Scientist: The target is an alpha/beta hydrolase from Bacteroidota, possibly just one domain of it: MKKILIFLIITLFSTPLFSQEYKTAQNIHYYDEKINKSDAYINERCVLDVYIPTNIKNFSTIIWFHGGGITGGEKHLPEELKNKGVAVISVNYRLSPKVTAPKYIEDAAAATAWVFNNIKKNTAEMMRKFSSPGILREGILPLW

The starting antibody Fv, numbered sequentially along each chain, is: VH: EVKLVESGGDLVKPGGSLKLSCAASGFDFDDYQMSWVRQTPDKRLEWVATIQSLFDNKYYPDSVKGRFTISRDNAKNTLYLQIDSLKSEDTAIYFCARHGSSMAMDYWGQGTSVTVSS VL: DIVMTQSPATLSVTPGDRVSLSCRASQTISKVLHWYQQKSHESPRLLIKFADKLESGIPSRFSGSGSGSDFTLSINSVEPEDVGVYYCQNYFSNTTTFGGGTKLEIK

Modelled complex:
Amino acid sequence: MKKILIFLIITLFSTPLFSQEYKTAQNIHYYDEKINKSDAYINERCVLDVYIPTNIKNFSTIIWFHGGGITGGEKHLPEELKNKGVAVISVNYRLSPKVTAPKYIEDAAAATAWVFNNIKKNTAEMMRKFSSPGILREGILPLW
Amino acid sequence: EVKLVESGGDLVKPGGSLKLSCAASGFDFDDYQMSWVRQTPDKRLEWVATIQSLFDNKYYPDSVKGRFTISRDNAKNTLYLQIDSLKSEDTAIYFCARHGSSMAMDYWGQGTSVTVSS
Amino acid sequence: DIVMTQSPATLSVTPGDRVSLSCRASQTISKVLHWYQQKSHESPRLLIKFADKLESGIPSRFSGSGSGSDFTLSINSVEPEDVGVYYCQNYFSNTTTFGGGTKLEIK
């Protein structure tokens, strides 16, 4: 019994289901050029990174808004979301107190719209997942 | 180790054409935004082209738009700059540069020299 | 277009001096300002990102400050190997411009 269980555990760890390849790109502006050029803080902060699986046709997409109490933080790809066969879009938004509500909410909406217009895969499904309390607390800081 | 090696610089006549290459190694080339920056004889730095890694969007200053074409071949880890209708003011050392996570150019090649003279 | 103006054009110093190099943008650019060093016969090297973030591997005697339109690169104790030309750079949307450079030389 113990020898059989050890064999199964070793077999599971030594035979991964698949290897995923991803396309990454950094610092893509999610507002139009005119808007970026009209506001230096938008130009600085309102960028996103993409992490997209290349061998999956109908991938799900997660839009990840960093933490920091709306007063700090930087976009990043969470380790727990790597190699899961999903796209991750990591977003910077403008911070308090340099701006106030609703500015950082508007930024989140603009980034989300960019994903719908440019990624075009399962974005509506990811918006439902962003509304879940668990994802909102860990992946989308606290206003979303 | 990140490495960028430019080539294809030459002495050319006004009105001619030239294609520059930049061989990249030591990083996942297709994931990085890349640029060409030239240094004129007076030591000024001038950005002349950028290509994004997503959708290969291309950007140029007005001074070279329509004459310069940036491109990449991700299978060959190579960046290109096609320069058409060469002018004397195109005389410069042309650098290939990689953009880091901050958009700053964190790695530069050694440059390739272009001289436009009759 | 954003014009980046650097001053002075040339700065002659003695090793151990504290020096400051100025970069002024023609309009506010927040903190989207990077600094590069180019030594003789070399390509440019990134020193500082976003006005004040020191690039990995750059000596701590280098520092940057500023926000808005006025920026400063400081070297708190100049060493002989710091001779070269220093450039500031701005990104504005998908376009970028460099300053004219400041040449740092030893007396």

Every structure and binding effect here is a computed prediction, not a measurement.

The first step is heavy p.Ser101Tyr with light p.Ile29Tyr and p.Ser30Ile. Keep or toss?

Colleague: Toss; predicted binding is far worse. Heavy Ser101's backbone originally hydrogen-bonds to target Asn27, light Ile29 grazes target Ala40, and light Ser30 hydrogen-bonds to target Glu44. The variant has no reliable pose. Isoleucine cannot make serine's side-chain bond, and the tyrosines may crowd the interface.

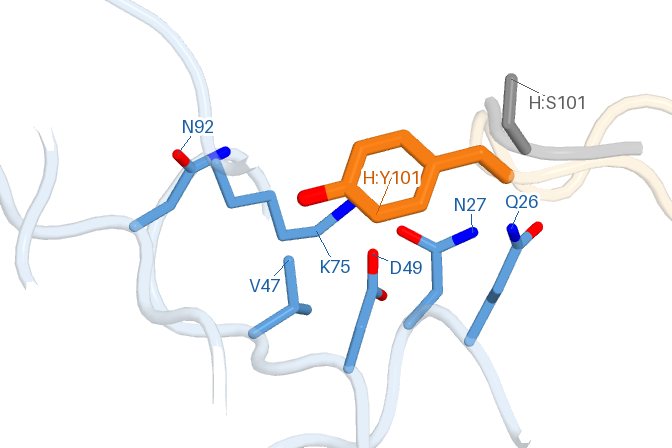
Heavy p.Ser101Tyr is overlaid on the earlier pose near target Gln26 and Asn27, with the old side chain gray, the new orange and target residues blue. Each close-up shows one of several predicted models, with close polar atoms joined by dashes; the text counts only contacts that most of the models share.

Scientist: Does heavy p.Ser53Asn and p.Leu54Ala with light p.Ser93Ile bind less well than the starting design?

Colleague: Yes, far less well in the model. Heavy 53 trades a hydrogen bond with target Lys23 for one with Thr24. Heavy Ala54 touches target Ala25 but loses leucine's packing against Ile28 and Val50. Light Ile93 gains packing but loses the bond to target Asn36. Lost hydrophobic contact plausibly contributes.

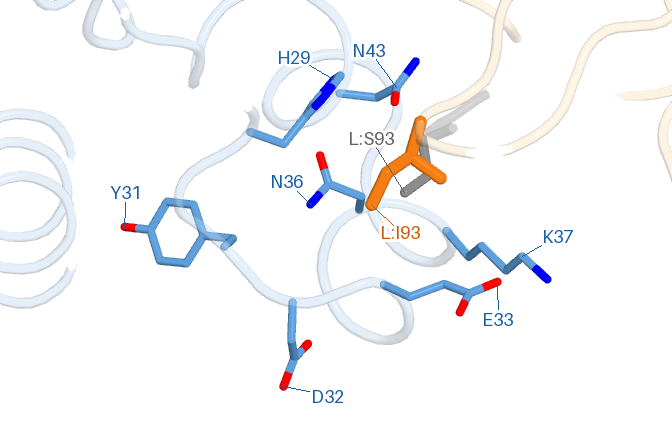
Light p.Ser93Ile is shown with target His29, Glu33, Asn36 and Asn43.

Scientist: Does heavy p.Leu54Phe with light p.Ser30Ile and p.Phe92Gln raise, lower or preserve binding?

Colleague: It lowers predicted binding sharply, leaving no dependable pose. Phenylalanine may fit poorly in heavy Leu54's place, light Ser30's hydroxyl disappears again, and glutamine replaces a ring that rests against target Lys37 and Asn43. Any could be responsible.

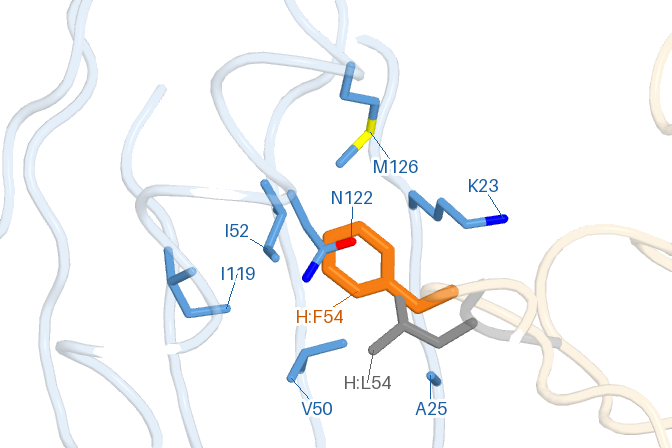
Heavy p.Leu54Phe is shown near target Ala25, Val50 and Ile52.

Scientist: Is light p.Phe92Val with p.Ser93Gly a gain, a loss or neutral?

Colleague: A predicted gain, making this the best design so far. Light Val92 still packs against target Lys37 and Asn43. Light Gly93 gives up contact with target Asn36 and Lys37 but keeps the backbone bond to Asn43. Heavy Gln52 now bonds to target Gln26's backbone and heavy Phe55 reaches target Ile28, while bonds to Lys23 disappear. Smaller side chains may let the antibody settle differently.

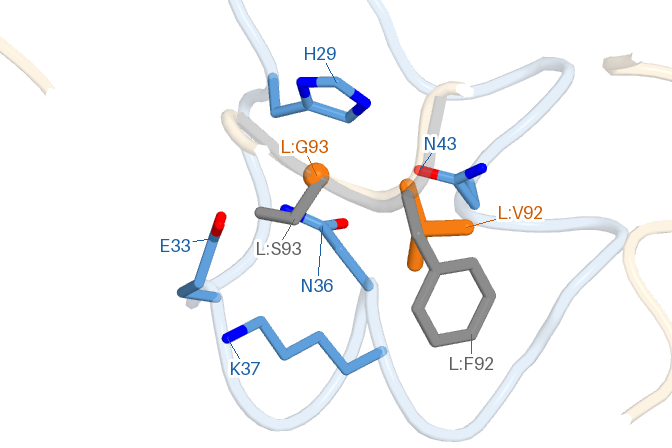
Light p.Ser93Gly and p.Phe92Val are shown with target Asn36, Lys37 and Asn43.

Scientist: Can I order heavy p.Ser101Ala and p.Ser102Trp with light p.Val32Ser without risking binding?

Colleague: No, predicted binding drops steeply. Both heavy serines lie by target Asn27, and light Val32 packs against target Glu44. No convincing pose remains, perhaps because tryptophan needs too much room or valine's packing is missed.

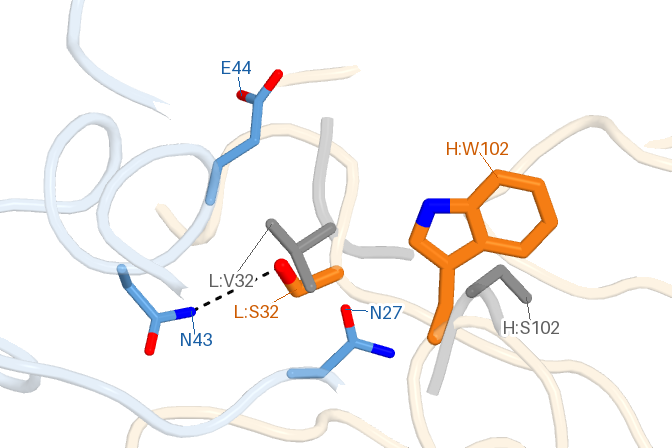
Light p.Val32Ser and heavy p.Ser102Trp are shown with target Asn27, Asn43 and Glu44.

Scientist: Keep or toss heavy p.Asp56Gly with light p.Lys31Arg?

Colleague: Either; predicted binding is about the same, so neither is carried forward. Heavy 56 has no stable target contact in either form. Light Arg31 forms a salt bridge with target Glu44, which lysine only brushes, but heavy-chain contacts shift too, with no net benefit.

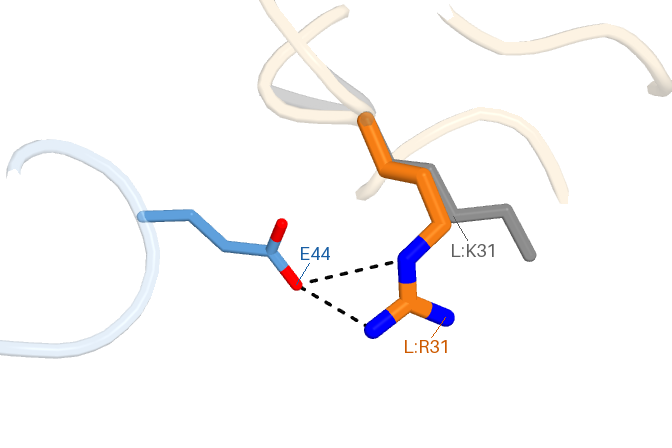
Light p.Lys31Arg is shown with target Glu44.

Scientist: Does light p.Gln27His with p.Gly93Lys bind less well than the best design so far?

Colleague: Yes, the prediction is much worse, with no trustworthy pose. Light Gln27 normally bonds to target Lys37's backbone, which histidine may not reach. Lysine may also crowd the spot where light Gly93 meets target Asn43.

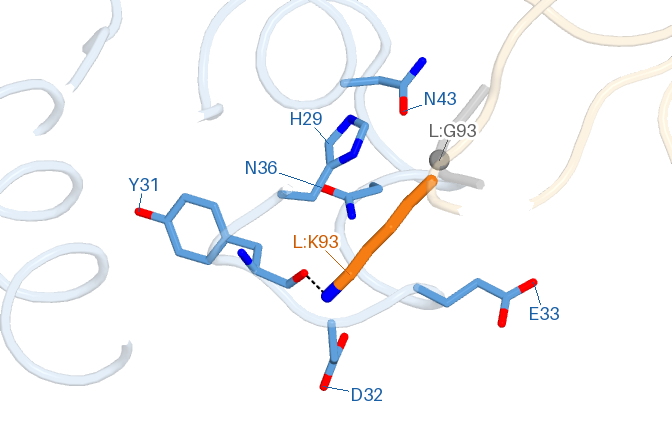
Light p.Gly93Lys is shown near target His29, Glu33, Asn36 and Asn43.

Scientist: What do heavy p.Asp31Ser and p.Ser102His with light p.Asn94Thr do to binding?

Colleague: They roughly preserve it in the model, and are not retained. Heavy Ser31 holds target Thr24 through its backbone in place of aspartate's bonds, and heavy His102, like serine, only skims target Asn27. Light Thr94 keeps asparagine's bonds to target Glu33 and adds packing. These polar replacements seem to do similar work.

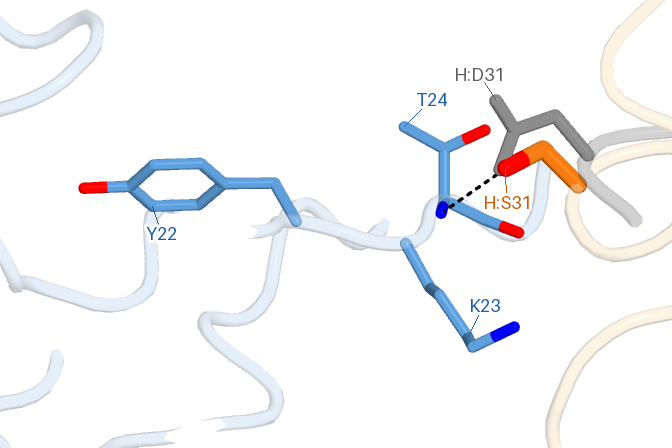
Heavy p.Asp31Ser is shown with target Tyr22, Lys23 and Thr24.

Scientist: How would you label heavy p.Met103Arg with light p.Lys31Arg and p.Tyr91Glu: gain, loss or neutral?

Colleague: Gain, by prediction, and all three carry forward. Heavy Met103 packs against target Asn27 and His29; arginine keeps the Asn27 contact and hydrogen-bonds to the backbones of target Asn43 and Glu44. Its long, positive side chain suits backbone carbonyls. Light Arg31 bridges to target Glu44, and light Glu91 keeps tyrosine's backbone bond to Asn43. Since light Arg31 brought no gain earlier, the other two look likelier contributors.

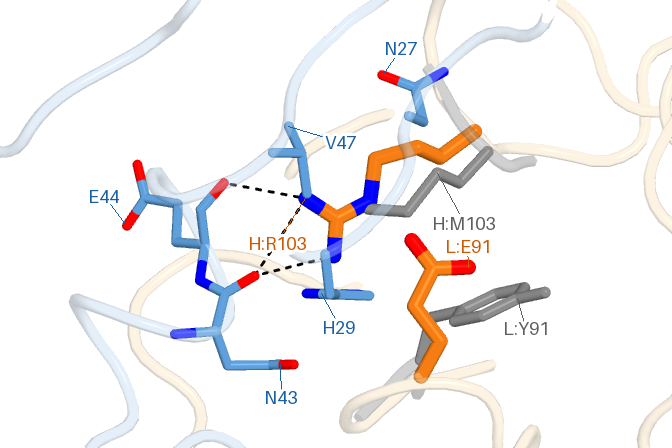
Heavy p.Met103Arg and light p.Tyr91Glu are shown with target Asn27, Asn43 and Glu44.

Scientist: Is heavy p.Gly100Arg with light p.Glu91Asp safe to order?

Colleague: No, binding is expected to fall sharply. Heavy Arg100 bonds to target Thr24 and packs against Gln26, which glycine hardly touches, while light Asp91 retains the bond to target Asn43. However, heavy Gln52 loses target Gln26 and heavy Phe55 leaves target Ile28. The added bulk may displace them, though the contacts don't settle it.

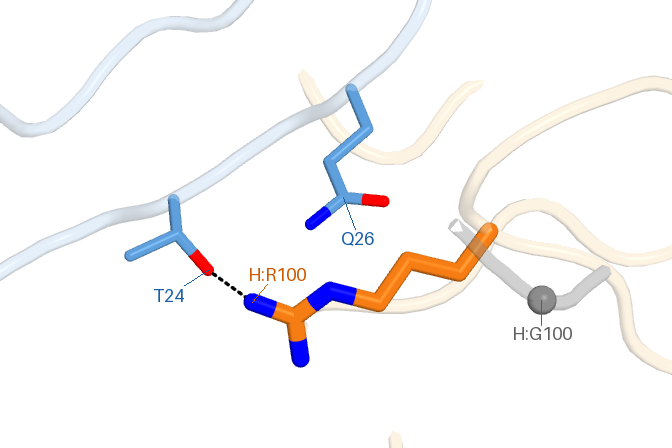
Heavy p.Gly100Arg is shown with target Thr24 and Gln26.

Scientist: Next come heavy p.Gln52Tyr and p.Arg103Glu with light p.Arg31Asn. Keep or toss?

Colleague: Toss; modelled binding is far worse and the pose is unresolved. The original residues bond to target Gln26, Asn43 and Glu44. Losing both arginines and placing a negative charge near target Glu44 is probably unfavorable, and tyrosine may add crowding.

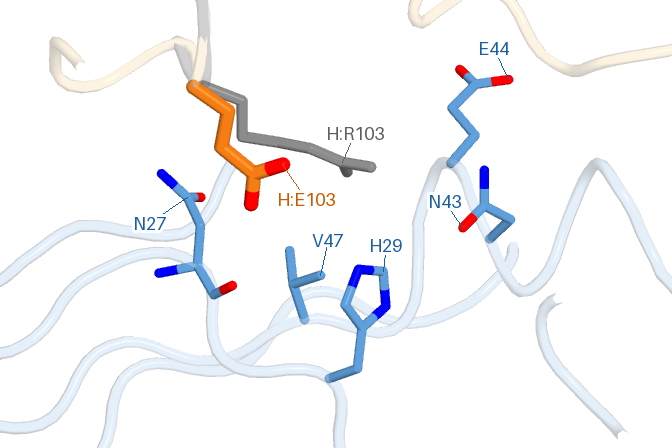
Heavy p.Arg103Glu is overlaid on the earlier pose near target Asn27, Asn43 and Glu44.

Scientist: Does light p.Arg31Lys with p.Val92Phe bind less well?

Colleague: No, about as well by prediction, so the best design so far stands. The salt bridge to target Glu44 goes, and light Phe92 packs against target Lys37 but no longer Asn43. This suggests neither light Arg31 nor Val92 is essential, and hints that light Gly93 mattered more in the fourth step.

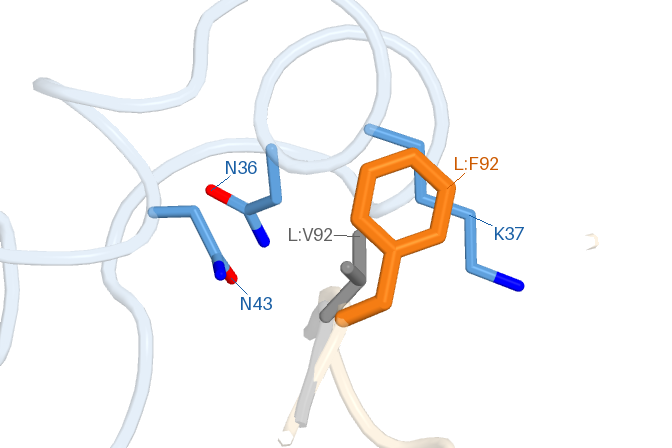
Light p.Val92Phe is shown with target Asn36, Lys37 and Asn43.

Scientist: Does heavy p.Arg103Met with light p.Ser30Gly and p.Gly93Ser raise, lower or preserve binding?

Colleague: It lowers it greatly in the model. Heavy Met103 holds none of arginine's contacts steadily, and light Gly30 loses the bond to target Glu44 and most packing there and at Ala40. Light Ser93 regains target Asn36, but light Asn94 loses its backbone bond to target Glu33.

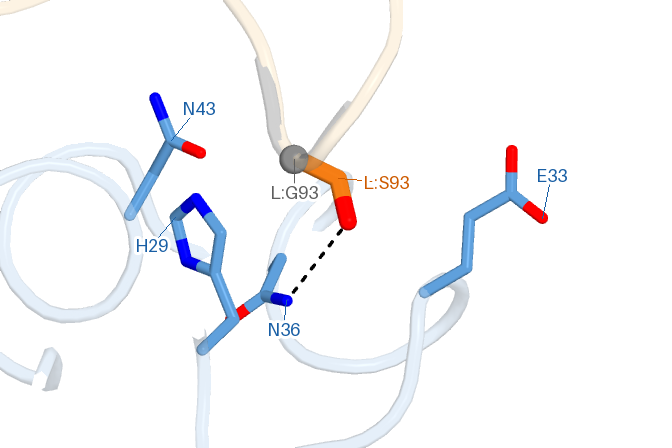
Light p.Gly93Ser is shown with target His29, Glu33, Asn36 and Asn43.

Scientist: Gain, loss or neutral for heavy p.Gln52Ile with p.Arg103His?

Colleague: A predicted loss. Heavy Ile52 cannot make glutamine's bond to target Gln26. Heavy His103 still packs against target Asn27 but seems too short to reach the Asn43 and Glu44 backbones. A new salt bridge from heavy Asp30 to target Lys23 apparently doesn't compensate.

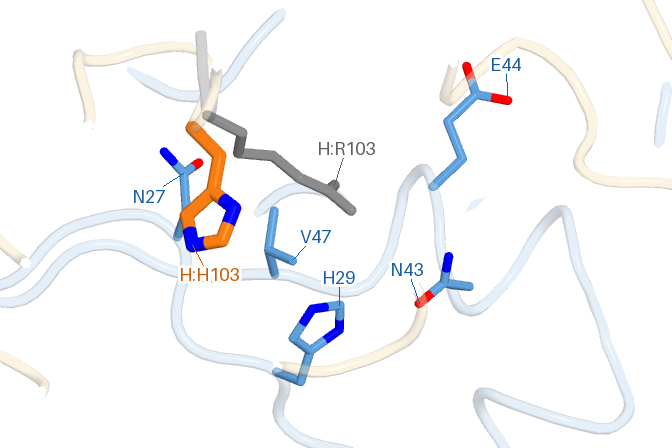
Heavy p.Arg103His is shown with target Asn27, Asn43 and Glu44.

Scientist: Can I order light p.Thr28Ile with p.Val92Leu without losing binding?

Colleague: Yes, binding is expected to hold steady, though neither is adopted. Light 28 only grazes target Ala40 either way. Light Leu92 loses target Asn43 but keeps Lys37, whose aliphatic stem seems to accept several hydrophobic partners.

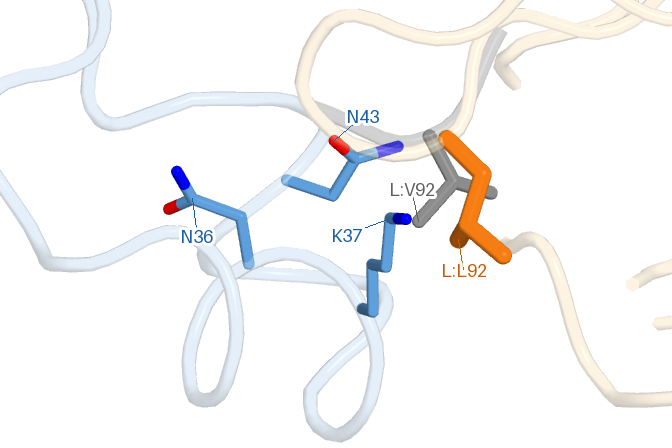
Light p.Val92Leu is shown with target Asn36, Lys37 and Asn43.

Scientist: And heavy p.Arg103Met with light p.Gly93Ser: keep or toss?

Colleague: Toss; predicted binding worsens. Heavy Met103 touches target Asn27 without arginine's hydrogen bonds. Light Ser93 gains target Asn36 but loses the backbone bond to His29. The drop is smaller than when light p.Ser30Gly accompanies this pair, which supports a real role for light Ser30.

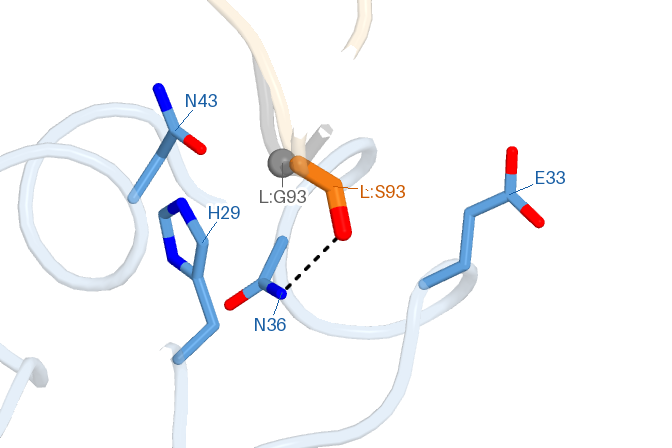
Light p.Gly93Ser is shown near target His29, Glu33, Asn36 and Asn43.

Scientist: Which design is best overall?

Colleague: The ninth step's, with heavy p.Met103Arg and light p.Lys31Arg, p.Tyr91Glu, p.Phe92Val and p.Ser93Gly. It has a confidently modelled interface and is predicted to bind far better than the start: VH: EVKLVESGGDLVKPGGSLKLSCAASGFDFDDYQMSWVRQTPDKRLEWVATIQSLFDNKYYPDSVKGRFTISRDNAKNTLYLQIDSLKSEDTAIYFCARHGSSRAMDYWGQGTSVTVSS VL: DIVMTQSPATLSVTPGDRVSLSCRASQTISRVLHWYQQKSHESPRLLIKFADKLESGIPSRFSGSGSGSDFTLSINSVEPEDVGVYYCQNEVGNTTTFGGGTKLEIK

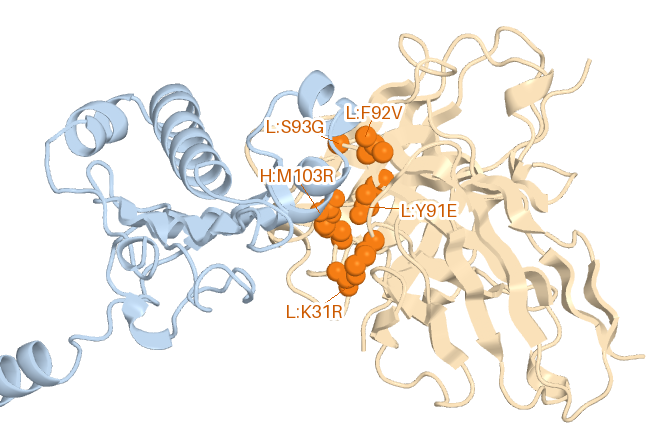
The final complex shows the target in pale blue, the binder in pale orange and the changed side chains as orange spheres.

Scientist: So what does this target want from a binder?

Colleague: The predictions favor hydrogen bonds around target Asn43 and Glu44: a long positive donor at heavy 103, a small hydroxyl at light 30, and backbone contacts from light Glu91 and Gly93. Along the target strand from Lys23 to Asn27, they favor polar partners such as heavy Asp31, Gln52, Ser53 and Ser101. Hydrophobic heavy Leu54 and Phe55 cover the patch around target Ile28 and Val50. Light 92 accepts valine, leucine or phenylalanine, and light 31 either lysine or arginine.

They argue against bulk at heavy 100 and 101, any side chain tried in place of light Gly93, and replacing heavy Arg103 or light Ser30. Because substitutions come in groups, most of these single-position preferences remain inferences.